# Minibinder variants against the late competence development protein

Target sequence: MIKNYMEVIVDDLFPTIIDEYMDICKCDKCIDDIKAIALNNLEPIYVVSEKGNMYAKSNELNVQFRTDVIKELTEAIEIVSQNPRH

Starting binder sequence: SRRLLKIYFKYVLSKLEEILDESDYLSNAEMRQHLKNILNASQWFEDIIKKDKDASRIMSKMAKIIGGTSGKVKDEVKDLIKLAKKLIKKLSQ

Backbone model:
Amino acid sequence: MIKNYMEVIVDDLFPTIIDEYMDICKCDKCIDDIKAIALNNLEPIYVVSEKGNMYAKSNELNVQFRTDVIKELTEAIEIVSQNPRH
Amino acid sequence: SRRLLKIYFKYVLSKLEEILDESDYLSNAEMRQHLKNILNASQWFEDIIKKDKDASRIMSKMAKIIGGTSGKVKDEVKDLIKLAKKLIKKLSQ
């Protein structure tokens, strides 16, 4: 099964990042909007199943990808929290 | 902002802790390369880092370790972890 590895990283980091925002809407629609905006600003890395774990083991790529996701998720949260579409 | 800096340094702390956990299996050069990867990725956060003296100090120490020849890189990573924990505690106030 083909998967965008950036979705894996976004889902992994999202709970930690969103917990730092106390006074924002966290409904399913806002969460979906946040993740969509972040993913649309990240270059996709398509992988086949468990081969995504190989990218996680490359320290240089893993550090850069996760830092990029932190950047794009925090920017997306600030956009959605100011103008929720629900 | 304080929130973004806290989020970023919680991530940096987790990476430093991974280096320390693996330090028995890593050479000093390998640990320096891991630190260099963290420092290179920090460019996106440079503006917020430079506005906080403690955050700037951590990144400057990291750069010194990367460029140095010390045989005590493991001890220096332990020091970075202590400073990162102190910064995160400050940002949580």
């Amino acid at each position: 099964m083909i998967k965008n590895y950036m979705e894996v990283i976004v889902d992994d980091l999202f709970p930690t990042i969103i917990d730092e925002y106390m006074d924002i809407c966290k409904c399913d629609k806002c969460i979906d909007d946040i993740k969509a905006i972040a993913l649309n600003n990240l270059e996709p890395i398509y992988v086949v199943s468990e081969k995504g774990n190989m990218y996680a083991k490359s320290n240089e790529l893993n550090v850069q990808f996760r830092t990029d996701v932190i950047k794009e998720l925090t920017e997306a949260i600030e956009i959605v929290s100011q103008n929720p579409r629900h | 902002s304080r929130r973004l800096l806290k989020i970023y340094f919680k991530y940096v702390l987790s990476k430093l802790e991974e280096i320390l956990d693996e330090s028995d299996y890593l050479s000093n050069a390998e640990m320096r390369q891991h630190l260099k990867n963290i420092l290179n990725a920090s460019q996106w956060f440079e503006d917020i880092i430079k506005k906080d003296k403690d955050a700037s100090r951590i990144m400057s120490k990291m750069a010194k370790i990367i460029g140095g020849t010390s045989g005590k890189v493991k001890d220096e990573v332990k020091d970075l972890i202590k400073l990162a924990k102190k910064l995160i505690k400050k940002l949580s106030q």

All structures and outcomes here were predicted by a model, and none was tested experimentally.

## The contacts around target Glu20, Glu60 and Thr67

Per the model, binding after Arg3Trp moved sharply downward relative to the starting binder, which remained the parent sequence. In binder helix 1, Arg3 had rested against target Glu20 and Tyr21, but the mutant could not be placed reliably. A flexible cation probably suited this acidic spot better than a bulky indole.

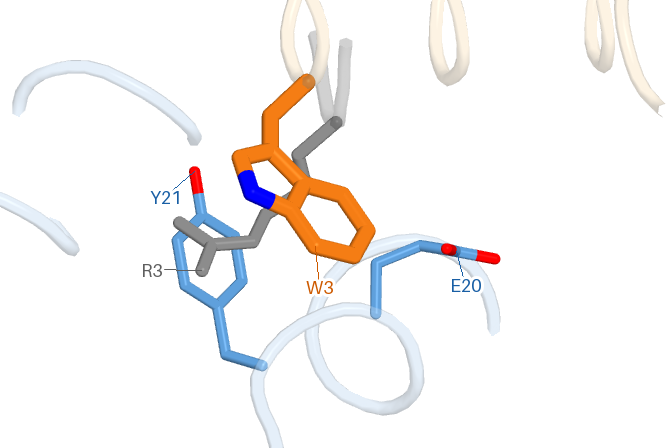
Arg3Trp near target Glu20 and Tyr21, with the old side chain gray, the new one orange and target residues blue. Each close-up shows one of several predicted models, with close polar atoms joined by dashes; a bond that most other predictions lack is treated as absent in the text.

Applied to the parent sequence, Tyr8Gln+Asn37Leu was predicted to disfavor binding strongly and was dropped. Binder Tyr8 had only grazed target Thr67, while Asn37, in binder helix 2, had met target Glu60. Leucine may have been a poor neighbor for that carboxylate, but no dependable pose emerged and neither swap was tried alone.

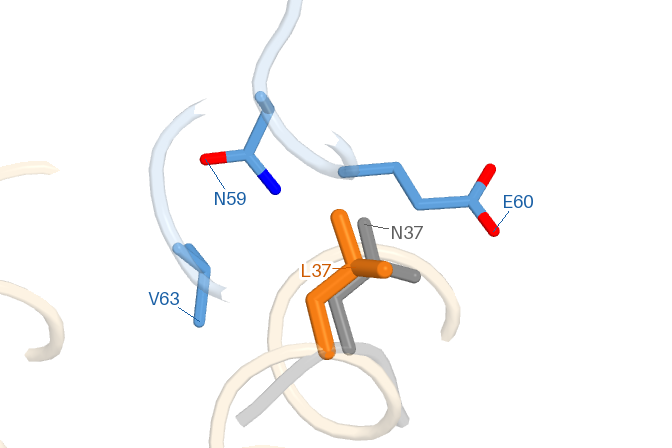
Asn37Leu overlaid on the earlier pose, near target Asn59, Glu60 and Val63.

Lys6His+Ala41Lys was computed to be highly unfavorable for binding and was set aside. Binder Lys6 had formed a salt bridge with target Glu20, and binder Ala41 had sat against target Gln64 and Thr67. The mutant's placement was uncertain; a mostly neutral histidine could have cost the bridge, or the long lysine could have crowded the target helix.

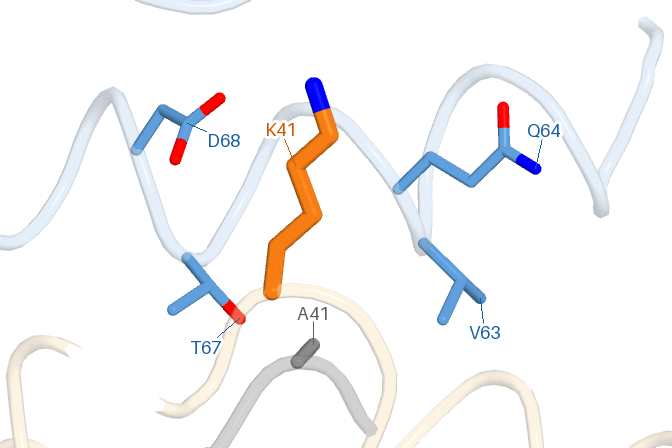
Ala41Lys near target Val63, Gln64, Thr67 and Asp68.

Modelled binding after Arg3Trp+Asn37Met fell far below that of the parent sequence, which was kept. The swaps replaced polar side chains beside target Glu20 and Glu60 with hydrophobic ones, and no convincing complex formed. Arg3Trp had done as much alone, so the methionine's effect stayed unknown.

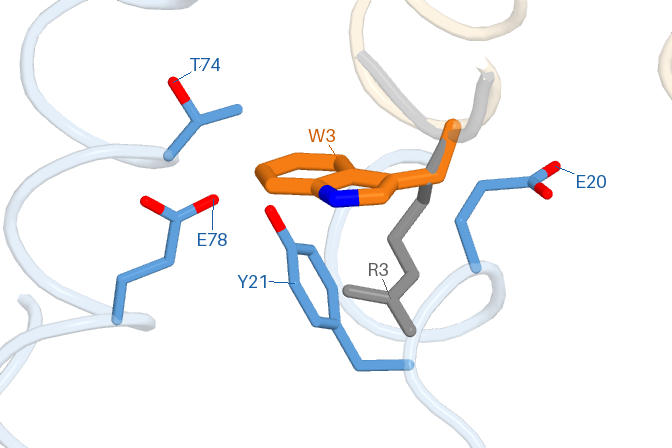
Arg3Trp overlaid on the earlier pose, near target Glu20, Tyr21, Thr74 and Glu78.

Introduced into the parent sequence, Lys6Asn+Asn37His heavily disfavored predicted binding and was discarded. The binder lost a positive partner for target Glu20 and gained a ring where asparagine had met target Glu60. With no trustworthy pose, the missing charge was only one possible cause.

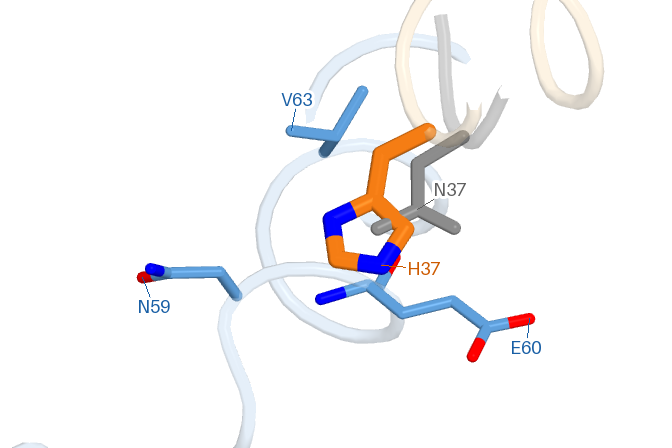
Asn37His near target Asn59, Glu60 and Val63.

Arg3Trp+Phe45Ile was very unfavorable for binding in the model and was not retained. Binder Phe45, in helix 2, had lain across target Thr67, Ile70 and Lys71, a surface that isoleucine might cover less well. The mutant found no clear position, though Arg3Trp alone could have accounted for that.

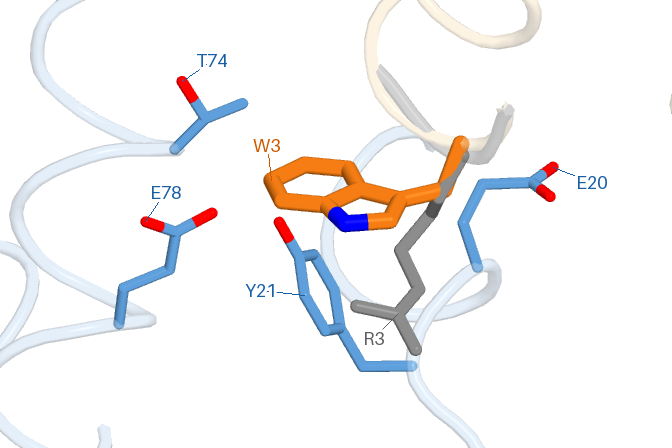
Arg3Trp near target Glu20, Tyr21, Thr74 and Glu78.

## Along the target helix from Asn59 to Glu78

According to the model, binding after Tyr11Phe moved sharply upward, and this mutant became the parent sequence. The helix 1 ring kept its contacts with target Arg66 and Ile70 and added Val63. Binder Lys15 also reached target Val63 and hydrogen-bonded to Asn62, though it approached the like-charged Arg66. Since only a hydroxyl was removed, this largely nonpolar patch probably preferred a ring with no polar group to bury.

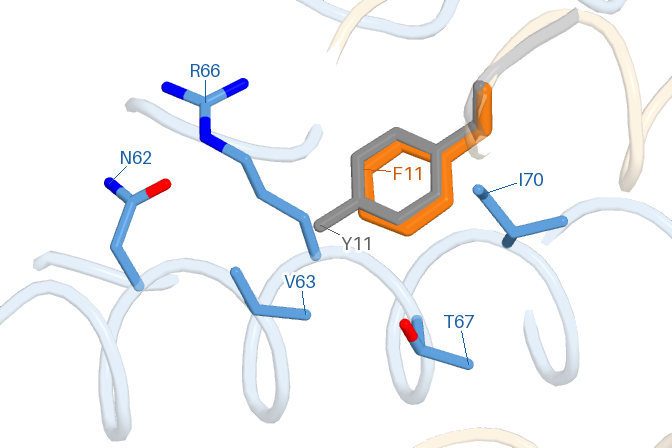
Tyr11Phe near target Asn62, Val63, Arg66, Thr67 and Ile70.

Applied to the new parent sequence, His34Arg+Trp44Lys was predicted to favor binding, and both helix 2 swaps were carried forward. Arginine lay against target Asn59, as histidine had. Binder Trp44 had hydrogen-bonded to target Asp68 and leaned on Lys71; lysine instead formed a salt bridge with Asp68 and touched Thr67 and Lys71. Binder Tyr8 also settled against target Thr67. Charge pairing was a plausible explanation, but neither swap was isolated.

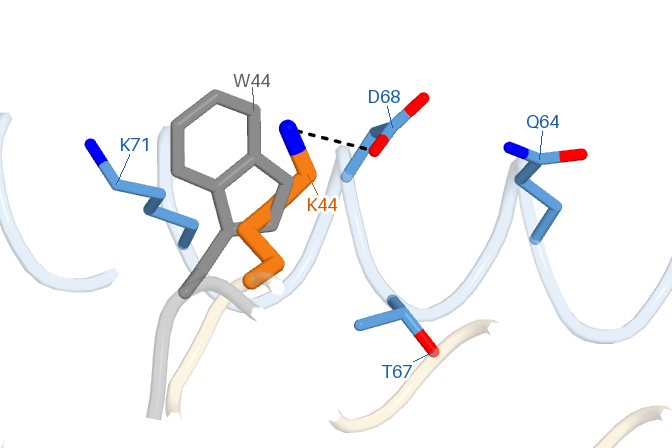
Trp44Lys near target Gln64, Thr67, Asp68 and Lys71.

Gly68Ser was neutral for computed binding and was not adopted. This position lay in a binder loop, where neither glycine nor serine made lasting contact with the target.

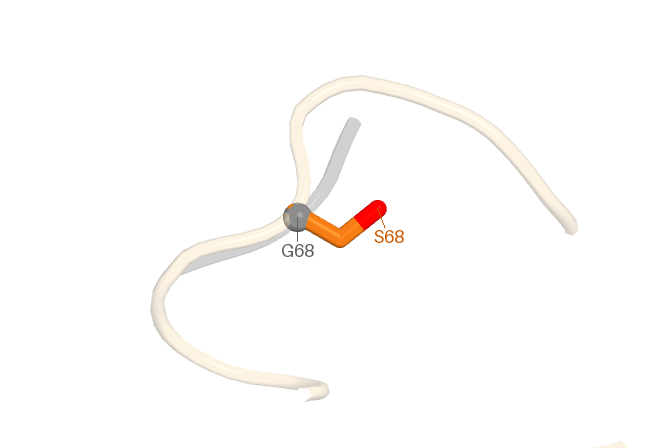
Gly68Ser, with no target residue close enough to be drawn.

Predicted binding after Leu4Gln+Glu17Gln moved upward, and the pair joined the parent sequence. In helix 1, binder Leu4 had simply touched target Thr74, whereas the glutamine hydrogen-bonded to Thr74 and Glu75 and lay against Glu78. Binder Ser1 gained a hydrogen bond to target Glu78. Binder Lys44 left target Thr67, gaining a salt bridge with Glu72 and a backbone hydrogen bond with Lys71. Binder position 17 made no persistent contact, but removing its negative charge may also have helped against this acidic target.

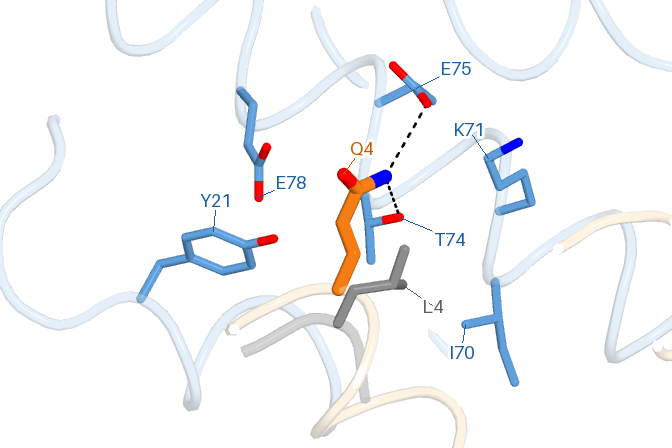
Leu4Gln near target Tyr21, Thr74, Glu75 and Glu78.

## The patch around target Ile17, Glu20 and Tyr21

In this parent sequence, Ile7Gln+Lys44Leu strongly disfavored modelled binding and was rejected. Binder Ile7 had nestled among target Ile17, Glu20, Tyr21 and Thr74, and glutamine held none of these contacts. Binder Leu44 lacked the salt bridge to target Glu72 and merely brushed target Tyr5 as the pose shifted. Losing a hydrophobic anchor, a charge pair or both could have displaced the binder.

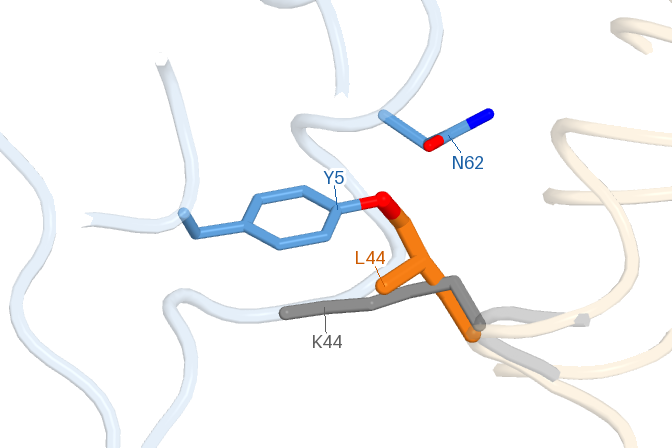
Lys44Leu near target Tyr5 and Asn62, with the old binder overlaid on the new pose.

Lys10Asp was predicted to be neutral for binding, so lysine stayed. A salt bridge from helix 1 to target Glu20 gave way to two neighboring negative charges, while binder Lys6 and Lys15 gained contact with target Glu20 and Val63, respectively. The bridge apparently mattered little, or those adjustments offset its loss.

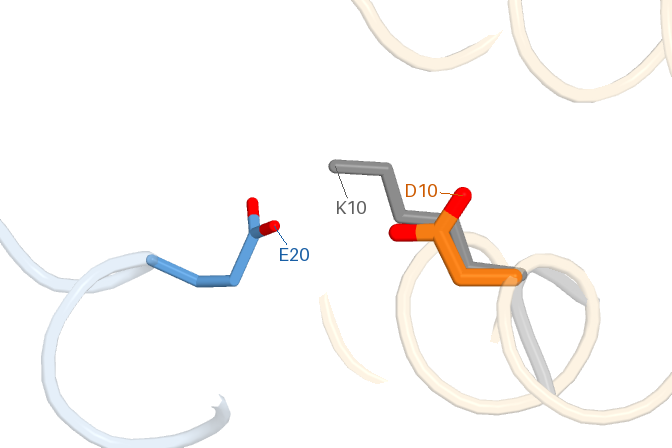
Lys10Asp beside target Glu20.

## The rim at target Thr74 and the helix leading to it

Per the model, binding after Gln4Val moved neither up nor down, and the parent sequence stood. Valine still touched target Thr74 but could not make glutamine's side-chain hydrogen bonds, while binder Lys44 regained its salt bridge with target Asp68. Those hydrogen bonds therefore seemed dispensable, a reason not to credit them with the earlier gain.

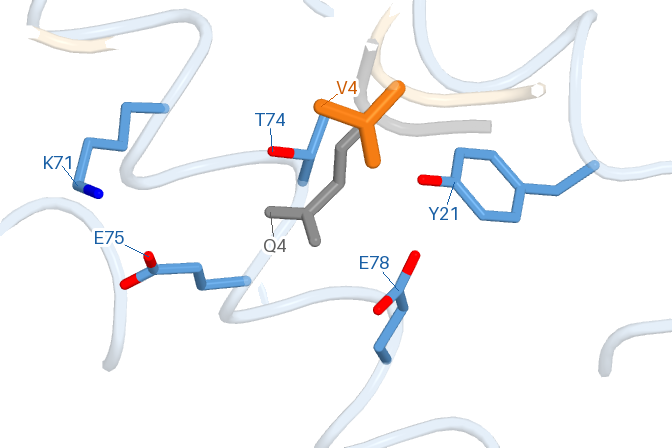
Gln4Val near target Tyr21, Thr74, Glu75 and Glu78.

Applied to the parent sequence, Gln4Tyr+Phe11Lys was computed to disfavor binding severely and was dropped. No reliable pose remained. Putting a charge where binder Phe11 had covered target Val63, Arg66 and Ile70 was a likely cause, although a bulky tyrosine near target Thr74 could have contributed.

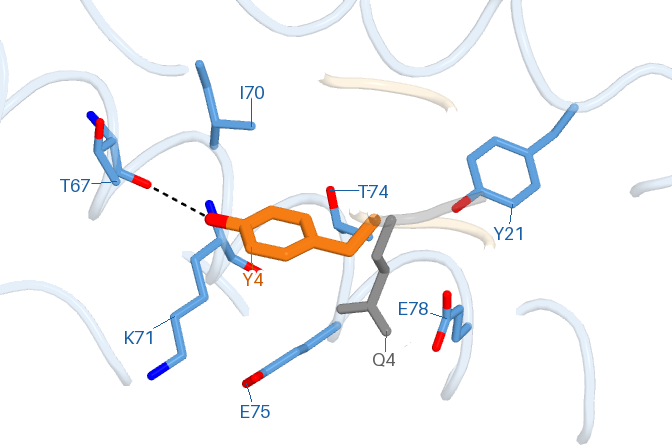
Gln4Tyr near target Tyr21, Lys71, Thr74, Glu75 and Glu78.

Gln4Asp+Lys15Leu was neutral for predicted binding and was not kept. The shorter aspartate lost the hydrogen bonds and only skimmed target Tyr21 and Thr74. Further along helix 1, leucine settled on target Val63, while binder Phe11 traded that residue for target Thr67. The new nonpolar contact may have balanced a loss, or both swaps may have mattered little.

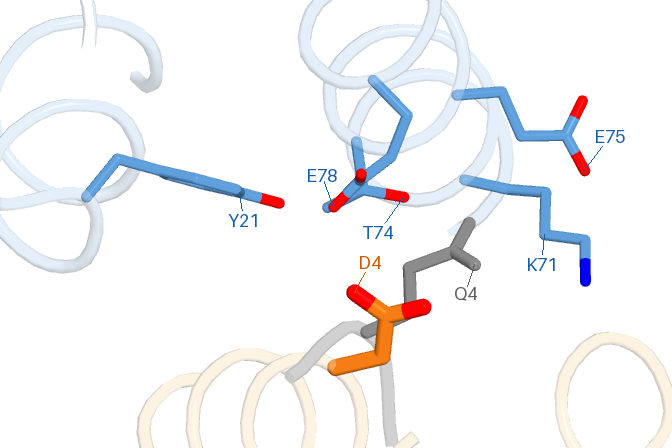
Gln4Asp near target Tyr21, Thr74, Glu75 and Glu78.

Computed binding after Arg34Gln stayed about level with the parent sequence, which kept its arginine. Both side chains rested on target Asn59, suggesting that this contact did not need a positive charge.

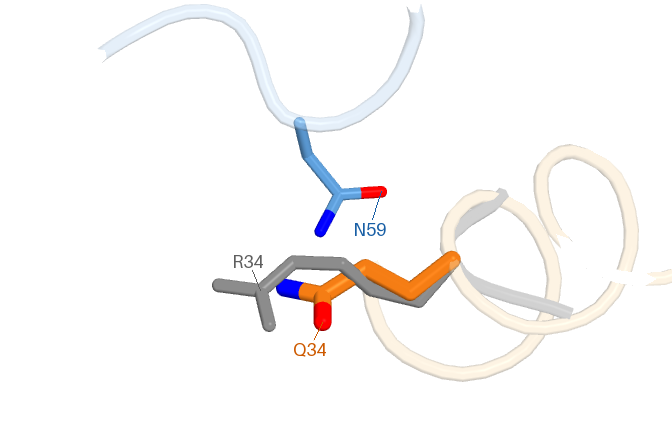
Arg34Gln beside target Asn59.

Made in the parent sequence, Gln4Leu+Lys44Asn disfavored binding in the model and was set aside. Leucine touched target Thr74 without hydrogen bonds, and asparagine hydrogen-bonded to target Asp68 but lost the salt bridge to Glu72. Because valine had been tolerated at binder position 4, the missing charge seemed the likelier cause, though the swaps were not separated.

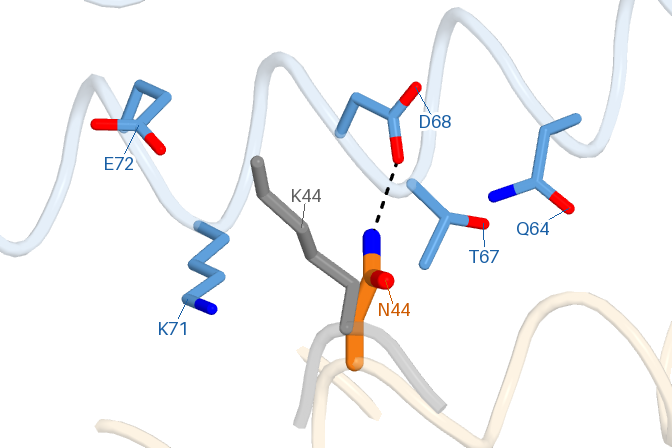
Lys44Asn near target Thr67, Asp68, Lys71 and Glu72.

Phe45Asp was predicted to be highly unfavorable for binding, and phenylalanine stayed. Where the ring had covered target Thr67, Ile70 and Lys71, aspartate scarcely reached Thr67 and Lys71 and lost Ile70 altogether. Binder Lys44 also switched its salt bridge from target Glu72 to Asp68. The site evidently needed nonpolar bulk more than a countercharge for target Lys71.

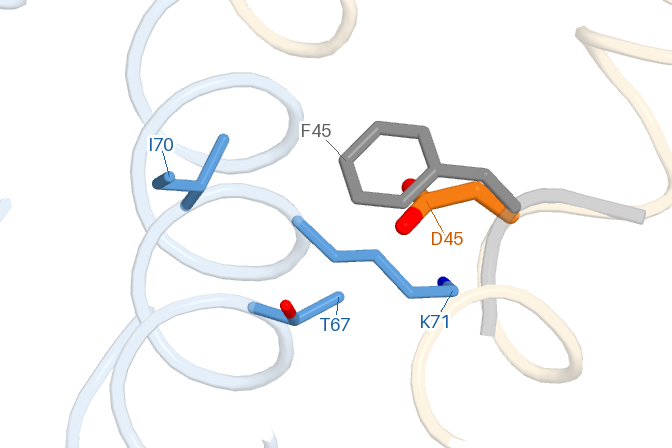
Phe45Asp near target Thr67, Ile70 and Lys71.

## The whole interface

The best design carried Leu4Gln+Tyr11Phe+Glu17Gln+His34Arg+Trp44Lys. Its predicted binding was far better than that of the starting binder, and its interface was modelled with confidence.

Final binder sequence: SRRQLKIYFKFVLSKLQEILDESDYLSNAEMRQRLKNILNASQKFEDIIKKDKDASRIMSKMAKIIGGTSGKVKDEVKDLIKLAKKLIKKLSQ

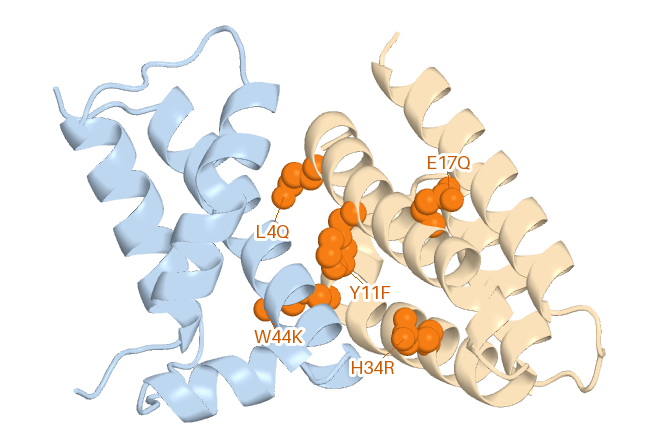
The final complex, with the target pale blue, the binder pale orange and side chains that differ from the start as orange spheres.

The predictions favored a nonpolar center on the binder, with Phe11 and Phe45 both against target Ile70. Single swaps argued against a ring hydroxyl at position 11 and a small acid at 45. Paired swaps gave less certain support for hydrophobic Ile7 against target Ile17 and Tyr21, and for small Ala41 against target Gln64 and Thr67.

Around that center, the model favored positive or polar binder side chains facing the target's acids: Arg3 and Lys6 by Glu20, Asn37 by Glu60, and Lys44 by Asp68 and Glu72. Of these, only position 3 was changed alone. The binder was more tolerant elsewhere, accepting glutamine or valine at 4, lysine or aspartate at 10, and arginine or glutamine at 34. The changes most clearly disfavored by the predictions were tryptophan at position 3 and a charge in place of a central aromatic ring.